The target was a leucine-rich repeat domain-containing protein from Oceanobacillus jeddahense, possibly just one domain of it. Its site lay across a row of strands and their adjoining loops. Exposed aromatic and aliphatic side chains offered surfaces to pack against, with charged residues around them.

Target sequence: MDENEISDVTPLSNLENLQWLHLDENAISDITPLSNLKNLEILFLNNNAISDLDSLTDLENLWQLGLDDNLIEDITPLKELSLMDMYIRLNGNKFNDDDTINYLRNSGAIVDYDPEERNWEEDETETLAPDEEETEDPGKPE

Starting binder, 67 residues: SPSLEEVEMKVKLIVDMNRERAPNVSEEKIQEFRDALRAVLDSRGLTEEERKEKKREWFKVLREILQ

Here is the predicted structure of the unmutated complex.
Amino acid sequence: MDENEISDVTPLSNLENLQWLHLDENAISDITPLSNLKNLEILFLNNNAISDLDSLTDLENLWQLGLDDNLIEDITPLKELSLMDMYIRLNGNKFNDDDTINYLRNSGAIVDYDPEERNWEEDETETLAPDEEETEDPGKPE
Amino acid sequence: SPSLEEVEMKVKLIVDMNRERAPNVSEEKIQEFRDALRAVLDSRGLTEEERKEKKREWFKVLREILQ
Repeated sequence: MDENEISDVTPLSNLENLQWLHLDENAISDITPLSNLKNLEILFLNNNAISDLDSLTDLENLWQLGLDDNLIEDITPLKELSLMDMYIRLNGNKFNDDDTINYLRNSGAIVDYDPEERNWEEDETETLAPDEEETEDPGKPE
Repeated sequence: SPSLEEVEMKVKLIVDMNRERAPNVSEEKIQEFRDALRAVLDSRGLTEEERKEKKREWFKVLREILQ
């Protein structure tokens, strides 16, 4: 059943000296076990199933954080990070919070985020992929 | 501490990730980014202040390629 992707990162919780952790393209949703890895500097979790970021708030040594293509709806926990000279990737998620994005950037972070790249699987009534269908039905009667 | 091979693998990964997001950046600028990143990741034995300076230099280049 669970033979193909890593989903349980509990085994990593004891590796407190880790500085670089790459877990892209897995099936991780619970990152609580990572909260003890205080020496992490680079953490890539792109293409997982993460929605809750509270476990990241104590990782004060991070300067690169990849969270593209997850299920994040609330990015306000990121405001607790050390944001000066921080690079954060947040495309392809489910949040819509320009105020928090502005807060992160004004605090010194580079936030790689384009609201037109949000993950719209739950909102299929609008195909927000840029320029896919700009003028779809010129012949449709009004 | 990471080996040189681990450093180069990480440099390649990060450069490739950022190249995908930097639609109009010249190869010359990408090379600046790569060199600056390598300097941060291969800075074992530097003081904390020296590491901060190398991170700042990399961050400046990152801003230029991502705007």

Every effect on binding described here came from a calculated assessment of the interface rather than an experiment, and the structures were computed too.

The binder began with three helices on the site. Helix 1 lay across the target's Trp20, His22 and Phe44, helix 2 met its Trp20 and Trp63, and helix 3 ran from its Glu41 past Trp63 to Tyr87 and Ile110. Each round mutated the incumbent, the best design so far, and was judged against it.

## Round 1: position 51

Changing arginine 51 to histidine was predicted to weaken binding greatly. In helix 3, the arginine had formed a salt bridge with the target's Glu41. Histidine is shorter and mostly uncharged, so it probably could not replace that pairing, although the variant gave no reliable pose to inspect.

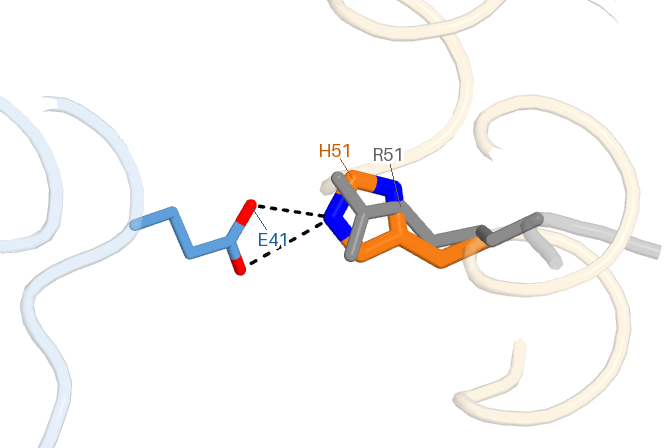
Arginine 51 to histidine beside the target's Glu41, with the old side chain gray, the new one orange and target residues blue. Only one of the repeated predictions is pictured each time, with dashes for its possible hydrogen bonds; only those that persist from model to model count as bonds in the text.

## Round 2: position 40

With valine 40 to phenylalanine, the modelled interaction got weaker. Both side chains packed from helix 2 against the target's Trp63. Elsewhere, the binder's Lys55 gained contact with target Asp85, but its Pro2 and Leu41 lost target Trp20, and its Trp58 lost target Gln64. The bulkier ring may have nudged the binder out of its seat.

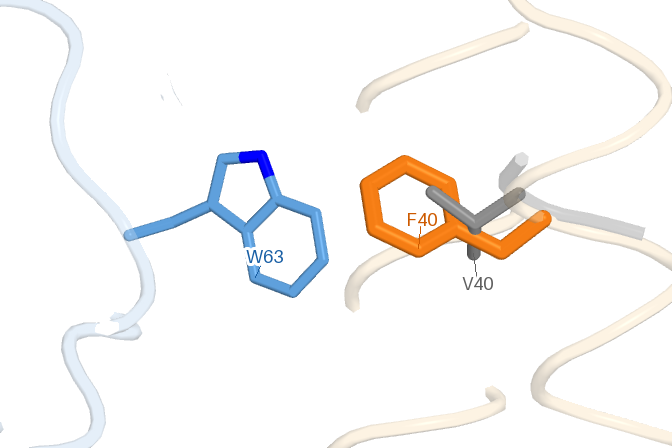
Valine 40 to phenylalanine, with the target's Trp63.

## Round 3: positions 14 and 59

Together, isoleucine 14 to phenylalanine and phenylalanine 59 to isoleucine were predicted to impair binding severely. Ile14 in helix 1 had rested on the target's Phe44 and Gln64, and Phe59 in helix 3 on its Asp85, Met86 and Ile110. Crowding at the first position or lost coverage at the second could have been responsible, but the pose was uncertain and the two effects could not be separated.

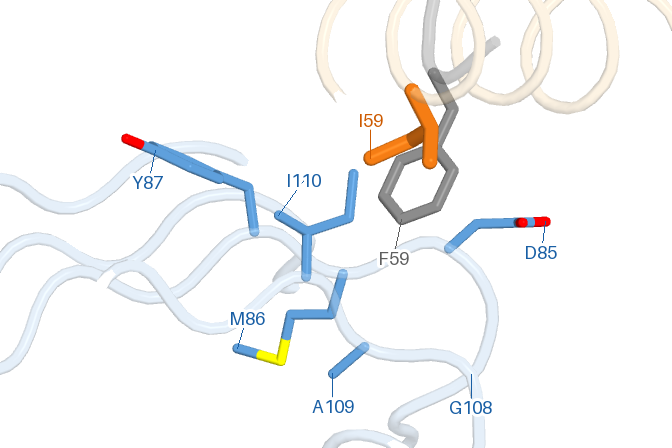
Phenylalanine 59 to isoleucine, with the target's Asp85, Met86, Tyr87 and Ile110 among the residues drawn.

## Round 4: position 41

Leucine 41 to glutamine was expected to give a much weaker binder. From helix 2, the leucine had touched both Trp20 and Trp63 of the target. No dependable pose emerged, but a polar amide would plausibly pay to shed water between those rings without finding good hydrogen bonds in return.

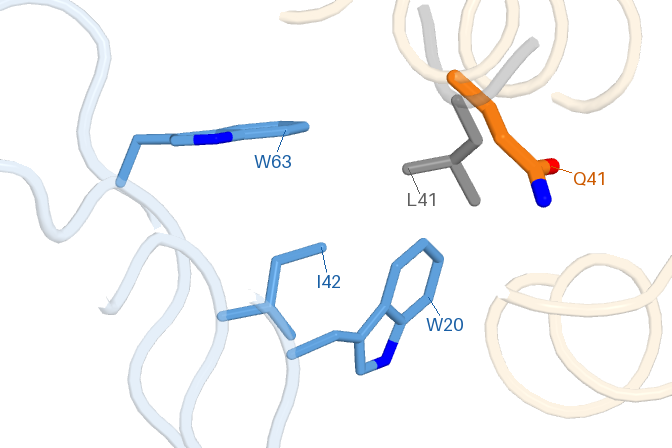
Leucine 41 to glutamine, with the target's Trp20, Ile42 and Trp63.

## Round 5: position 41

Mutating leucine 41 to valine was predicted to weaken binding, though less than glutamine had. The placement was again uncertain. Valine is hydrophobic but shorter, which suggested that spanning the two target tryptophans required leucine's reach as well as its nonpolar character.

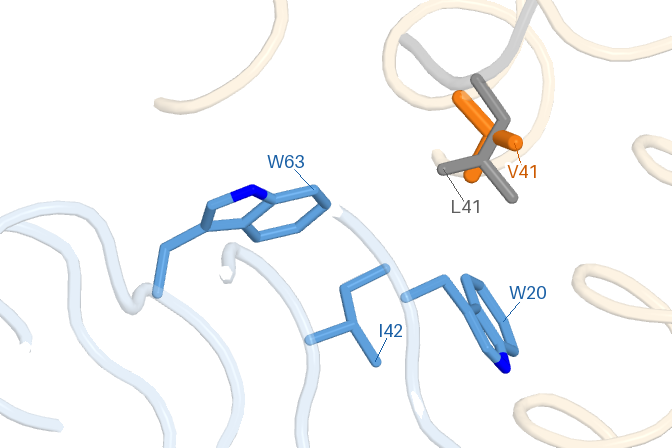
Leucine 41 to valine, with the target's Trp20, Ile42 and Trp63.

## Round 6: position 59

Phenylalanine 59 to methionine was predicted to impair binding. The ring had covered the target's Asp85, Met86 and Ile110, and its replacement could not be placed with confidence. A thin, flexible chain perhaps filled that space less well than a broad, rigid ring.

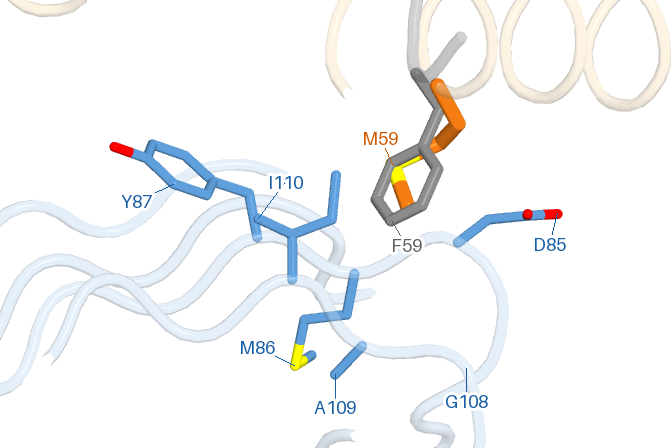
Phenylalanine 59 to methionine, with the target's Asp85, Met86, Tyr87 and Ile110 among the residues drawn.

## Round 7: position 18

Asparagine 18 to valine was predicted to strengthen binding, and the variant became the incumbent. The asparagine, in helix 1, had packed on and hydrogen-bonded to the target's Tyr87, whereas valine made no consistent target contact. The contacts therefore did not explain the gain. One possibility was that the hydrogen bond had not repaid the cost of pulling a polar group out of water.

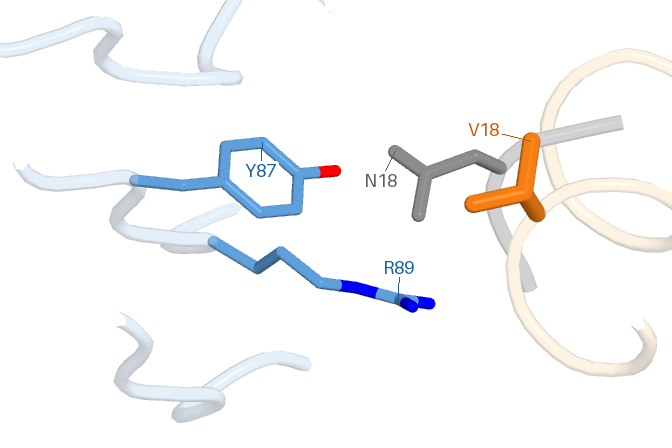
Asparagine 18 to valine, with the target's Tyr87 and Arg89.

## Round 8: position 51

When arginine 51 to histidine was tried on the Val18 incumbent, the modelled interaction got weaker. This time the contacts could be read: the salt bridge to the target's Glu41 gave way to a glancing touch. That supported the idea that arginine's length and charge were useful here.

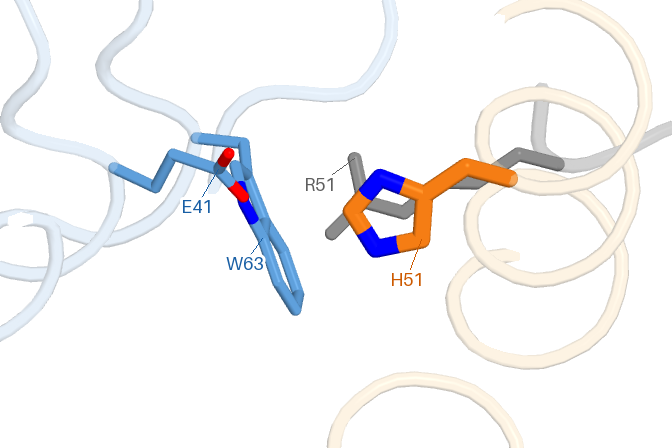
Arginine 51 to histidine, with the target's Glu41 and Trp63.

## Round 9: position 56

Arginine 56 to valine was expected to yield a weaker binder. Both side chains only grazed the target's Asp85 from helix 3, so the contacts offered little explanation. Losing a positive charge near that carboxylate may have mattered, as may valine's poorer fit to helical geometry.

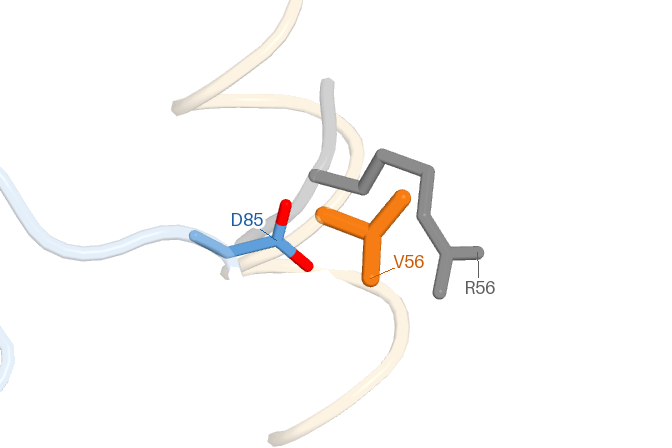
Arginine 56 to valine, with the target's Asp85.

## Round 10: position 62

Leucine 62 to proline was predicted to weaken binding sharply. The leucine had packed against the target's Tyr87 and Ile110, and the variant had no trustworthy pose. Proline lacks the backbone hydrogen that a helix needs, so it probably distorted helix 3 as well as removing that packing.

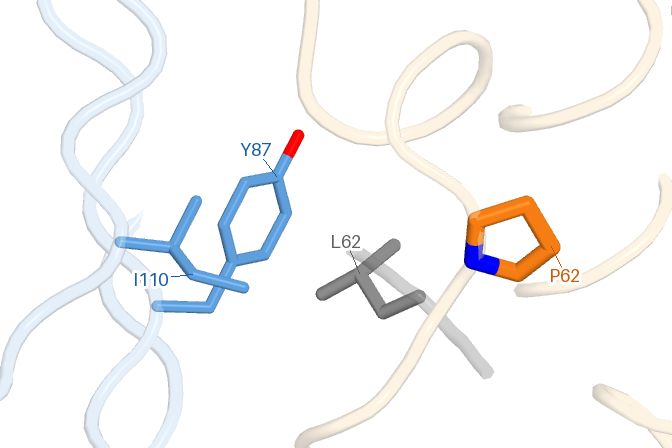
Leucine 62 to proline, overlaid on the earlier design's pose, with the target's Tyr87 and Ile110.

## Round 11: positions 10 and 51

Combining lysine 10 to tryptophan with arginine 51 to histidine was predicted to improve binding greatly, and both mutations were carried forward. In helix 1, Lys10 had packed only on the target's Trp20. The tryptophan spread across the target's Trp20, Leu21, His22, Ile42 and Phe44, a largely aromatic and hydrophobic patch well suited to a broad ring.

His51 again only brushed target Glu41. Because that mutation alone had been unfavorable on the same incumbent in round 8, the gain most likely came from Trp10.

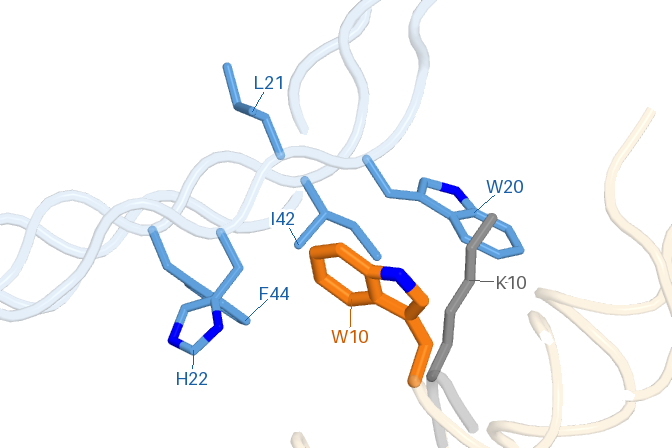
Lysine 10 to tryptophan, with the target's Trp20, Leu21, His22, Ile42 and Phe44.

## Round 12: position 18

With valine 18 to leucine, the modelled interaction got stronger, and this design took over as incumbent. Valine had lacked a steady contact, and leucine just reached the target's Arg89. So faint a touch explained little, but leucine also favors helices more than valine does and may have steadied helix 1.

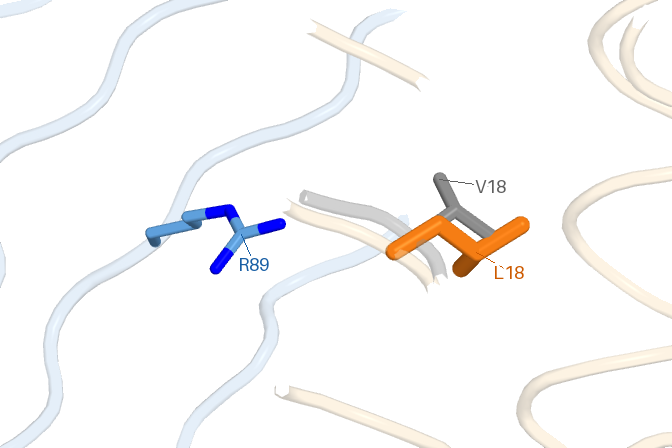
Valine 18 to leucine, with the target's Arg89.

## Round 13: positions 6 and 18

The pairing of glutamate 6 to isoleucine and leucine 18 to glutamine was expected to make a far weaker binder. In helix 1, Ile6 packed on the target's Trp20, which glutamate had only skimmed, while Gln18 lightly touched the target's Tyr87 and Arg89. The binder's Arg56 also lost a salt bridge to target Asp85 that was present in this incumbent. A cost for polarity at position 18 would fit the earlier rounds, but neither mutation was tested alone.

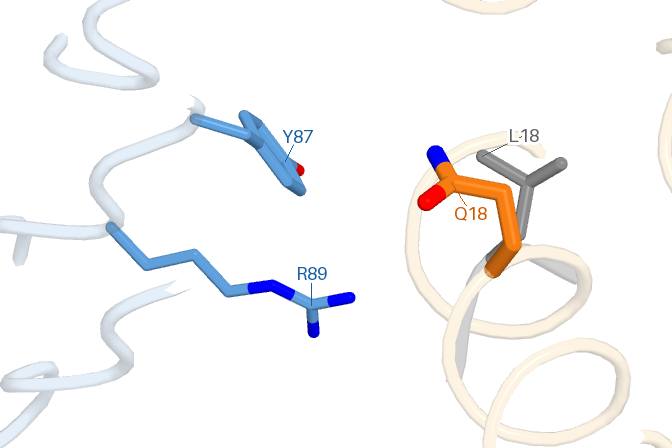
Leucine 18 to glutamine, with the target's Tyr87 and Arg89.

## Round 14: position 18

Leucine 18 to lysine was predicted to impair binding heavily. Leucine had sat at the fringe of the target's Arg89, where another positive charge could be repelled. That remained an inference, since the pose was unreliable, but it agreed with the apparent preference for nonpolar side chains here.

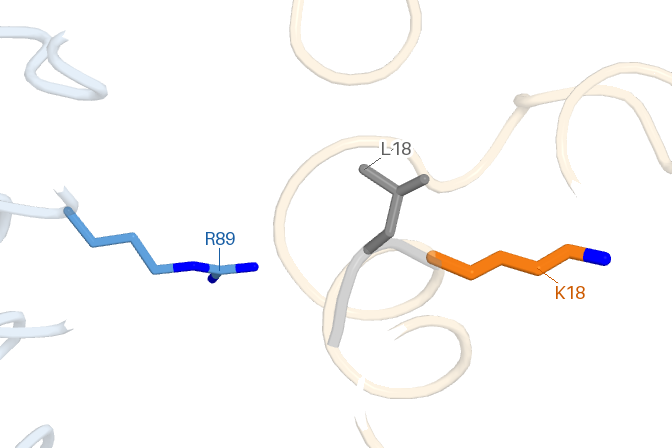
Leucine 18 to lysine, overlaid on the earlier design's pose, with the target's Arg89.

## Round 15: positions 56 and 59

Arginine 56 to tyrosine together with phenylalanine 59 to tryptophan left predicted binding about the same, so the incumbent stayed. Tyr56 packed on the target's Asp85 in place of the salt bridge. Trp59 kept the packing on target Asp85, Met86 and Ile110, lost that on Ala109, and hydrogen-bonded to the backbone of Met86 and Gly108. The binder's Leu37 also gained contact with target Trp63. These gains and losses may have cancelled.

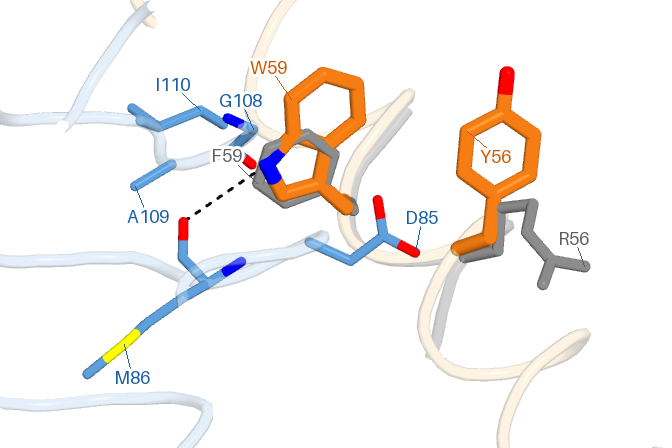
Arginine 56 to tyrosine and phenylalanine 59 to tryptophan, with the target's Asp85, Met86, Gly108, Ala109 and Ile110.

## Round 16: position 21

After arginine 21 to phenylalanine, the modelled interaction got much weaker. From helix 1, the arginine had packed against the target's Asp112 and formed a salt bridge with it. Phenylalanine lay against target Arg89 instead, and that contact apparently could not make up for the lost charge pair.

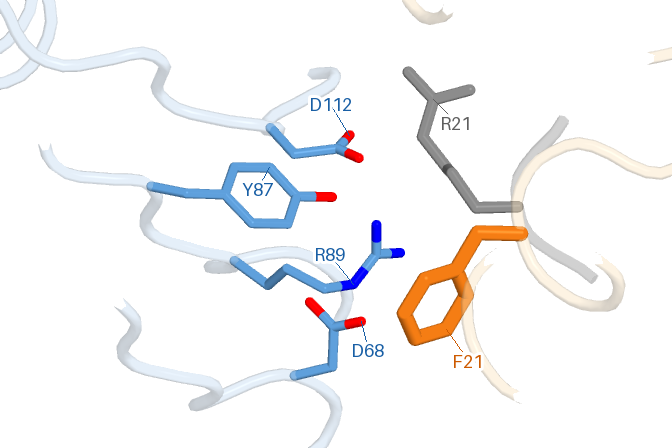
Arginine 21 to phenylalanine, with the target's Asp68, Tyr87, Arg89 and Asp112.

## What the target wanted

The best design overall came from round 12. It differed from the start by lysine 10 to tryptophan, asparagine 18 to leucine and arginine 51 to histidine. It was expected to be a much stronger binder, and its interface was modelled with confidence.

Final binder: SPSLEEVEMWVKLIVDMLRERAPNVSEEKIQEFRDALRAVLDSRGLTEEEHKEKKREWFKVLREILQ

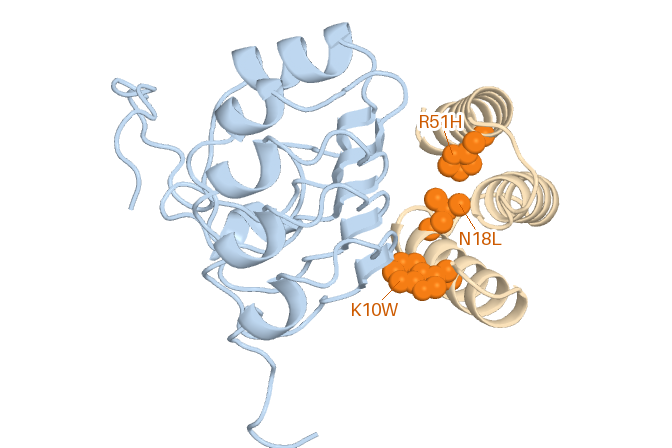
The whole final complex, with the target pale blue, the binder pale orange and the side chains that differ from the start as orange spheres.

The predictions favored broad nonpolar packing on the target's exposed rings. Binder position 10 was best served by tryptophan over the patch from target Trp20 to Phe44, where the binder's Leu13, Ile14 and Met17 also packed. Leucine suited position 41, between target Trp20 and Trp63, with a compact valine at 40. In helix 3, Trp58 rested on target Trp63, and the predictions favored an aromatic ring at 59 and leucine at 62, both against target Ile110.

Around this core, they favored arginine at binder position 21 for target Asp112, arginine over valine at 56 near target Asp85, and nonpolar leucine at 18. Although the final design carried His51, the single mutations favored arginine there for target Glu41; its combination with Trp10 went untested.

The predictions argued against extra bulk at binder position 40, a shorter or polar side chain at 41, methionine at 59, lysine at 18, proline within helix 3, and giving up the salt bridge at 21.